The target is the dinitrogenase iron-molybdenum cofactor biosynthesis domain-containing protein from Thermoprotei, possibly one domain of a longer chain. Its family is named for a role in building the metal cofactor of nitrogenase.

Target sequence: MSRYVRTLLPTYQPGGLKAKVYPHWRDSPTFTKVCLSKEGVRCVRSFKLASDELLVELIKREGVNYVIALSLSTRALELLTNLGVKVLTGKFSTVEEALRKFKEGKLFLLTLNKVRIGGLPLDP

The binder is a nanobody, and this was the first parent sequence:

Starting nanobody: EVQLVESGGGLVQAGDSLRLSCTASGRTLDTATVAWFRQAPGKEREFVSVIVDVLGYTDYADSVRGRFSISADSAKNTVYLQMNSLKPEDTAVYYCAVNPGIIGPDHPRPDAYDHWGQGTQVTVSS

Both chains are numbered sequentially from their first residue, so the nanobody numbers are not Kabat or IMGT.

The site on the target combines greasy patches with a lot of positive charge. Strand residues V5, L36, Y66, K86 and L88 lie near a short helical stretch, F102 to E104, and the loop that follows it, G105 to L109. R3 and K38 add charge at the edge. In the starting model, nanobody D30 paired with target R3 and D53 with K38, while V54 and L55 covered R3 to V5, L36, F102 and K103. Y57 sat over E104 and G105. In CDR3, I102 rested on Y66 and F102, P105 touched F108, and D106 paired with K114.

None of this has been tried at the bench: the structures and the rankings alike are model predictions.

### Trial 1: I103L

The I103L mutant underperformed the parent sequence in silico, by a plain margin. I103 is in CDR3, where it made only slight contact with target L109. With leucine there, the model gave no confident placement, so there were no new contacts to compare. Both side chains are greasy and equal in size, so the difference probably lies in their branching. The parent sequence was kept.

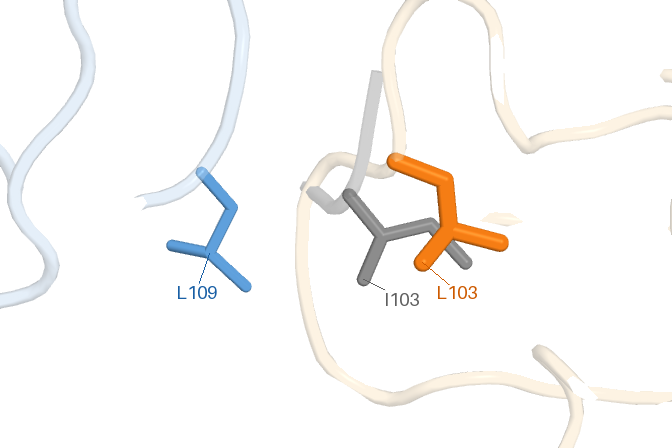
I103L in close-up, with the old side chain in gray, the new one in orange and target residue L109 in blue. These views use one predicted model apiece and draw its polar contacts as dashes; the text goes by what most predictions agree on, which may be fewer bonds.

### Trial 2: L55F

The L55F mutant underperformed by a wide margin in silico. L55, in CDR2, had been packed against target L36, F102 and K103, a mostly greasy pocket. The phenylalanine version had no confident predicted placement. Phenylalanine is also greasy but bulkier and flat, so a poor fit in size or shape is a reasonable inference. The parent sequence stayed as it was.

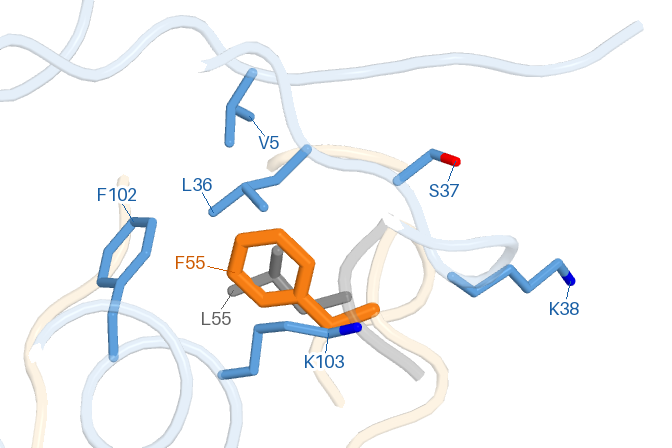
L55F in close-up, with target residues V5, L36, S37, K38, F102 and K103.

### Trial 3: D30E + L55D

The D30E + L55D mutant also underperformed the parent sequence in silico by a wide margin. D30, in CDR1, had packed on target R3 and formed a salt bridge with it; L55 had covered L36, F102 and K103. The model could not place either new side chain with confidence. D30E keeps the negative charge, whereas L55D puts a charge where a greasy side chain had been, so L55D looks the likelier culprit. The pair was tested together, though, and the result cannot be assigned to either. Neither mutation was carried forward.

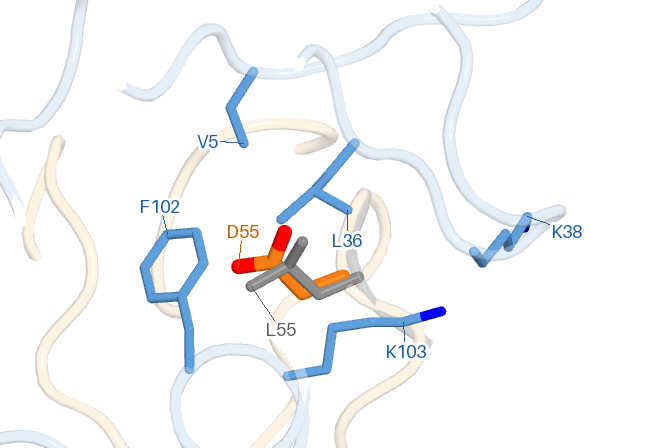
L55D, laid onto the earlier design's pose, with target residues V5, L36, K38, F102 and K103.

### Trial 4: Y57R + D106E

The Y57R + D106E mutant outperformed the parent sequence in silico by a wide margin, and became the new parent sequence. In CDR2, Y57 had packed on target E104 and G105. R57 still packed on G105, and its side chain gained a hydrogen bond to the backbone of K103. In CDR3, D106 had formed a salt bridge with K114; E106 instead hydrogen-bonded to the backbone of L109. Both new side chains are long and polar, which suits reaching exposed backbone, but this trial could not say which mutation mattered more.

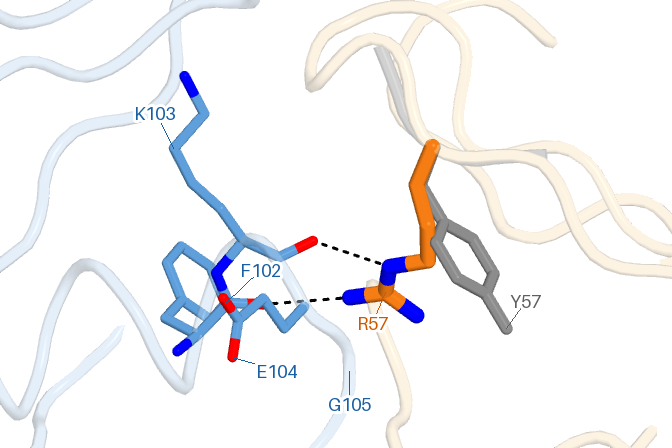
Y57R in close-up, with target residues F102, K103, E104 and G105.

### Trial 5: I102F + A112N

The I102F + A112N mutant underperformed by a wide margin in silico. Nanobody I102, in CDR3, had packed on target V5, Y66 and F102, and its backbone hydrogen-bonded to Y66. The new phenylalanine reached Y66, L88, F102 and G105 on the target, but lost V5 and the backbone hydrogen bond. Position 112 had no steady contact with the target before or after. The larger aromatic ring may have disturbed a close fit, although A112N could not be ruled out here. Both mutations were dropped.

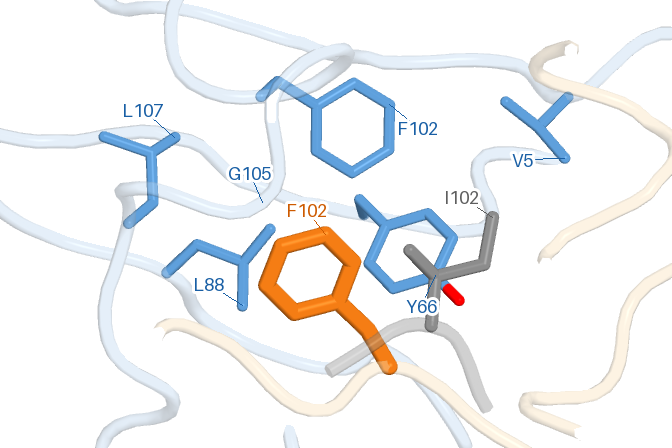
I102F in close-up, with target residues V5, Y66, L88, F102, G105 and L107.

### Trial 6: D53E

The D53E mutant plainly outperformed the parent sequence in silico, so E53 was carried forward. D53, in CDR2, had a salt bridge with target K38, and E53 kept it. Glutamate has the same charge on a slightly longer side chain, so the chemistry suits a lysine partner either way. The listed contacts did not change and do not explain the gain.

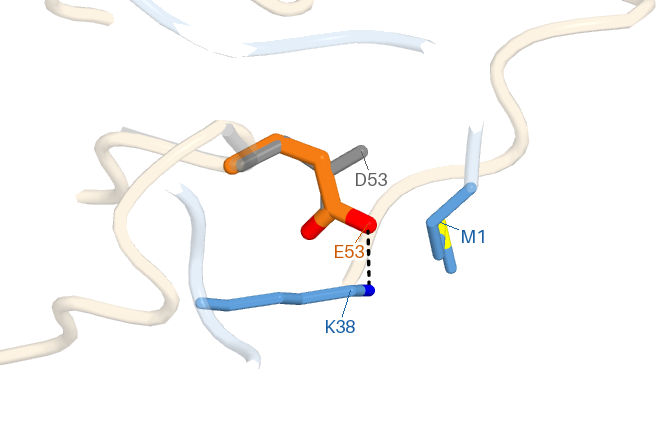
D53E in close-up, with target residues M1 and K38.

### Trial 7: G101A + G104S

The G101A + G104S mutant underperformed in silico by a wide margin. Both glycines are in CDR3 and had made only slight contact: G101 with target Y66 and K86, G104 with G105 and L107. A101 packed on K86, and the S104 side chain hydrogen-bonded to the backbone of G105 and L107. Elsewhere, P105 lost its packing on K106 and E106 lost its hydrogen bond to L109. New contacts at the mutated positions evidently did not make up for the change, but the two mutations could not yet be separated. The parent sequence remained in place.

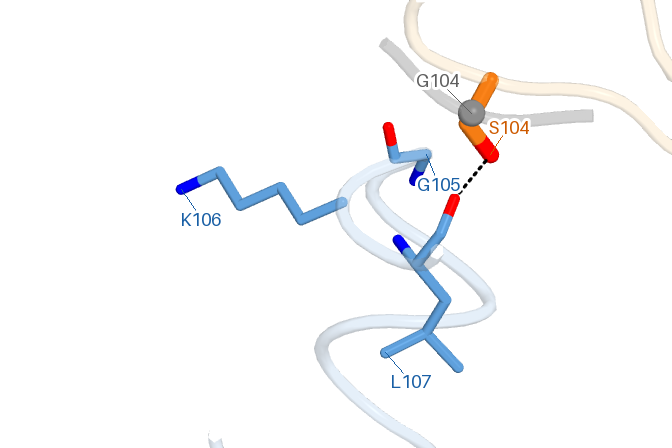
G104S in close-up, with target residues G105, K106 and L107.

### Trial 8: R57Y

The R57Y mutant, which put the original tyrosine back, underperformed by a wide margin in silico. In the parent sequence, the R57 side chain hydrogen-bonded to the backbone of target F102 and K103 and packed on E104 and G105. Y57 kept only the packing on E104, and E106 lost its hydrogen bond to L109. This isolated position 57: in this background, arginine was strongly preferred over tyrosine, plausibly because tyrosine held less of the surface. R57 was retained.

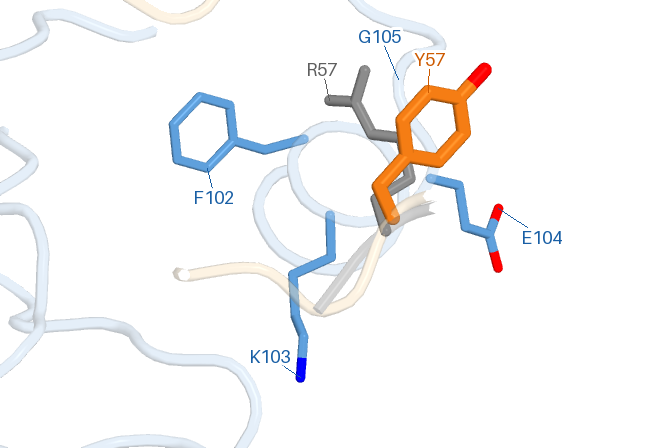
R57Y in close-up, with target residues F102, K103, E104 and G105.

### Trial 9: I102L

The I102L mutant underperformed the parent sequence in silico, again by a wide margin. L102 kept the backbone hydrogen bond to target Y66 and the packing on Y66 and F102, and even added V5. The losses were elsewhere: R57 no longer hydrogen-bonded to the backbone of F102 and K103, nor E106 to that of L109. Leucine is as greasy as isoleucine but branches differently, so shape seems to matter here more than greasiness. I102 stayed.

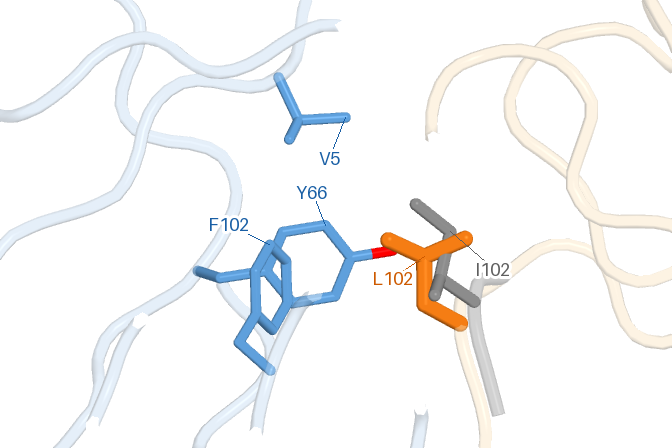
I102L in close-up, with target residues V5, Y66 and F102.

### Trial 10: G104E

The G104E mutant underperformed by a wide margin in silico. G104 had only brushed target G105 and L107, whereas E104 on the nanobody packed on G105. In exchange, R57 lost its hydrogen bonds to F102 and K103, and P105 its packing on K106. The negative charge was not enough to help, even beside a lysine-rich surface. A side chain of this size may simply be too much for the spot. The glycine was kept.

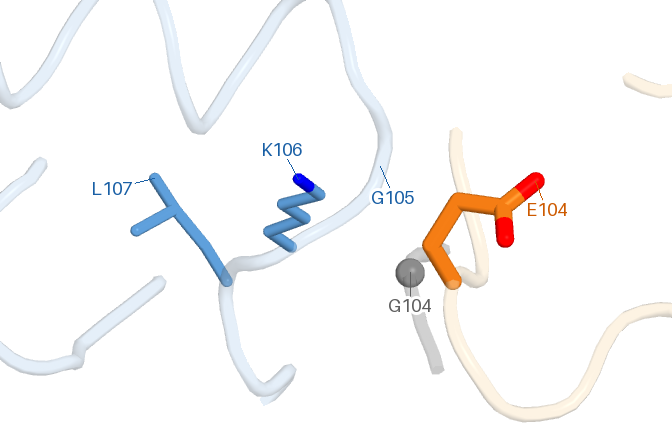
G104E in close-up, with target residues G105, K106 and L107.

### Trial 11: T28S + G101P

The T28S + G101P mutant underperformed in silico by a wide margin. T28, in CDR1, had been only in light contact with target R3, and G101 with Y66 and K86. Neither replacement was placed confidently. T28S is a small change between similar polar side chains, while proline is far more rigid than glycine, so G101P is the more likely problem. That remains a guess, since the mutations were not separated. The parent sequence was unchanged.

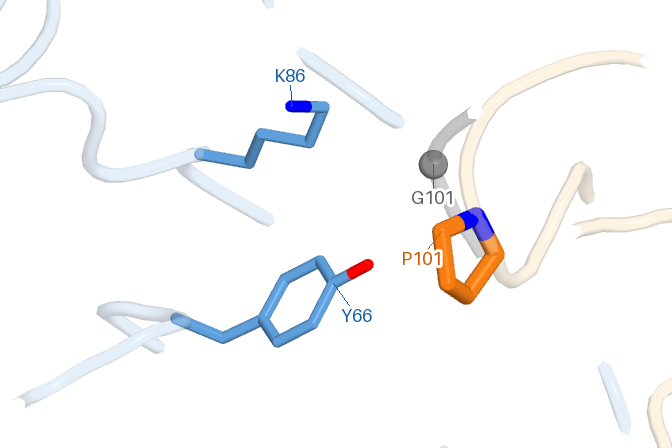
G101P, laid onto the earlier design's pose, with target residues Y66 and K86.

### Trial 12: L55S + G56R

The L55S + G56R mutant underperformed the parent sequence by a wide margin in silico. L55 had packed on target F102 and K103, and its neighbor G56 had lightly touched K38. No confident placement came back for either new side chain. Serine gives up most of leucine's greasy surface, and arginine brings positive charge towards a lysine, so either mutation could have hurt. Neither was adopted.

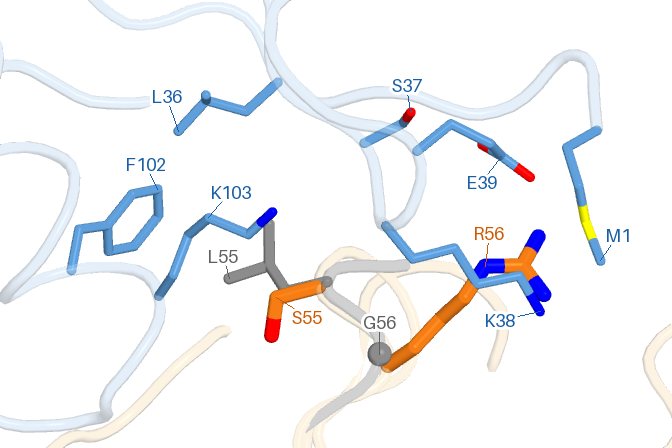
L55S and G56R, laid onto the earlier design's pose, with target residues M1, L36, S37, K38, E39, F102 and K103.

### Trial 13: I102F

The I102F mutant, now without A112N, underperformed by a wide margin in silico. Phenylalanine kept every listed contact of I102: the backbone hydrogen bond to target Y66 and the packing on Y66 and F102. R57, however, lost its hydrogen bonds to F102 and K103 and its packing on E104. So I102F was enough to do harm on its own, and the bulk of the ring is the simplest explanation. Isoleucine stayed at 102.

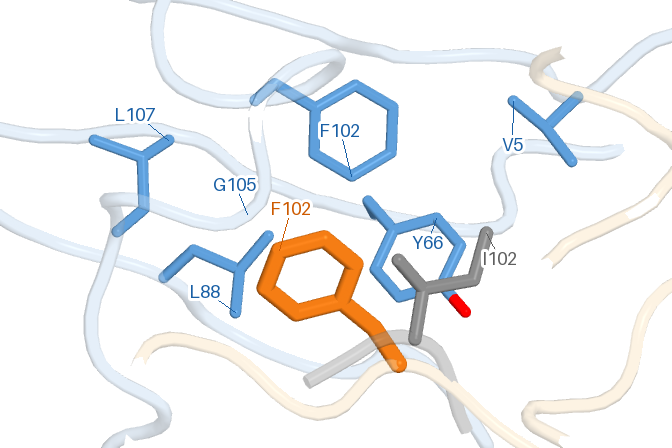
I102F in close-up, with target residues V5, Y66, L88, F102, G105 and L107.

### Trial 14: G101A

The G101A mutant plainly outperformed the parent sequence in silico, and A101 was carried forward. G101 had made only slight contact with target Y66 and K86; A101 packed on K86. A small methyl group probably adds a little contact without crowding. The result also points to G104S as the harmful part of the earlier G101A + G104S pair, since both trials started from the same parent sequence.

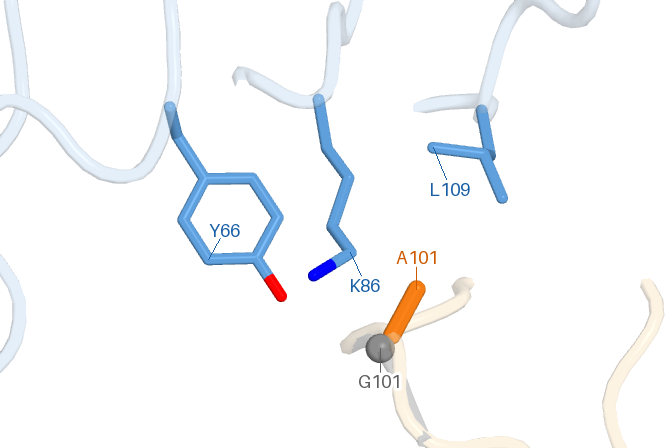
G101A in close-up, with target residues Y66, K86 and L109.

### Trial 15: D30E + I103L

The D30E + I103L mutant performed about as well as the parent sequence in silico. E30 kept both the packing on target R3 and the salt bridge with it, as expected from a matching charge. I103 had packed on L109; L103 made only light contact with L109 and G105. Nothing was gained, so D30 and I103 were kept.

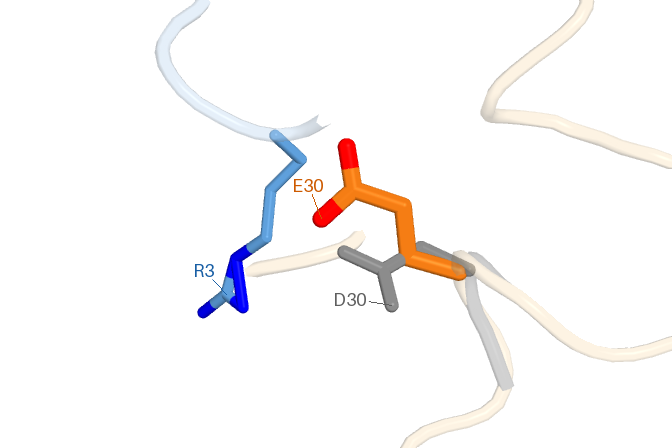
D30E in close-up, with target residue R3.

### Trial 16: R57F

The R57F mutant matched the parent sequence in silico, near enough to call it level. F57 lost the side-chain hydrogen bonds to the backbone of target F102 and K103, but kept the packing on E104 and G105. Those hydrogen bonds therefore do not look essential in this background; contact across both E104 and G105 may matter as much. R57 was retained.

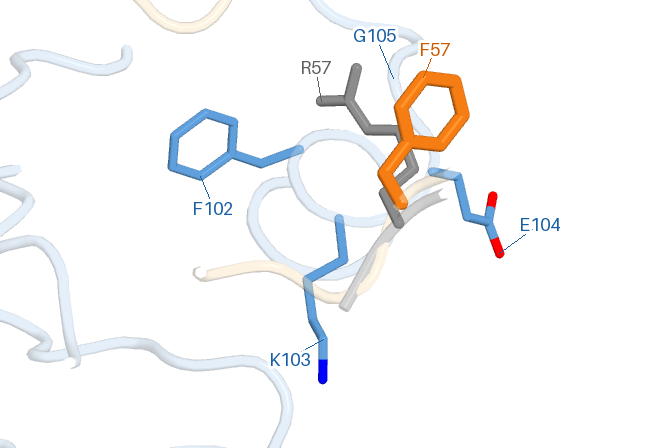
R57F in close-up, with target residues F102, K103, E104 and G105.

### The best design and what this target wants

The overall best was the mutant from trial 14, which carries D53E, Y57R, G101A and D106E relative to the start. It outperformed the starting nanobody by a wide margin in silico.

Final nanobody: EVQLVESGGGLVQAGDSLRLSCTASGRTLDTATVAWFRQAPGKEREFVSVIVEVLGRTDYADSVRGRFSISADSAKNTVYLQMNSLKPEDTAVYYCAVNPAIIGPEHPRPDAYDHWGQGTQVTVSS

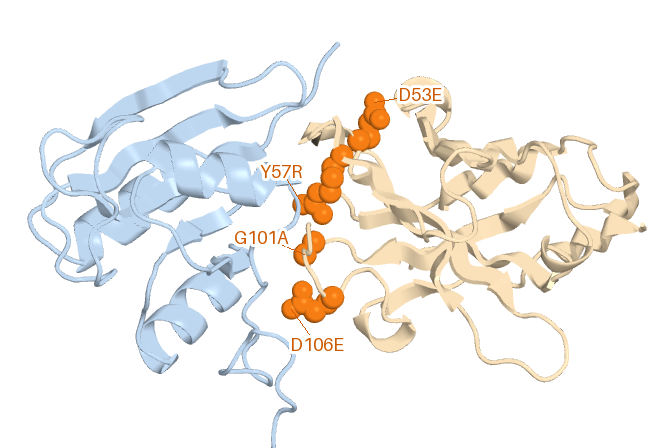
The whole final complex, with the target in pale blue, the nanobody in pale orange and the side chains that differ from the start as orange spheres.

The predictions favor acidic side chains opposite the target's positive charges: D30 facing R3 and E53 facing K38. Glutamate was preferred at 53, while at 30 it was tolerated alongside I103L.

They favor a greasy core too. L55 sits against L36, F102 and K103, and all three mutants that changed it did badly, though only L55F was tested alone. I102, against Y66 and F102, tolerated neither leucine nor phenylalanine, so keep isoleucine. V54 also packs here but was never varied. I103L was worse at first and neutral later with D30E, so that position depends on context.

At 57, the predictions favor a side chain that covers both E104 and G105. Arginine and phenylalanine came out level in the later background, and tyrosine did poorly in an earlier one. D106E arrived with Y57R and was never tested alone; its hydrogen bond is also absent from the final model's main contacts, so its value is open.

In CDR3, size looks tightly limited. Alanine suits 101, while proline is best avoided there, with the caveat that it was tested alongside T28S. Glycine is favored at 104, where serine and glutamate both appeared harmful despite making new contacts. Extra contact at one position is a poor guide if it costs contacts elsewhere.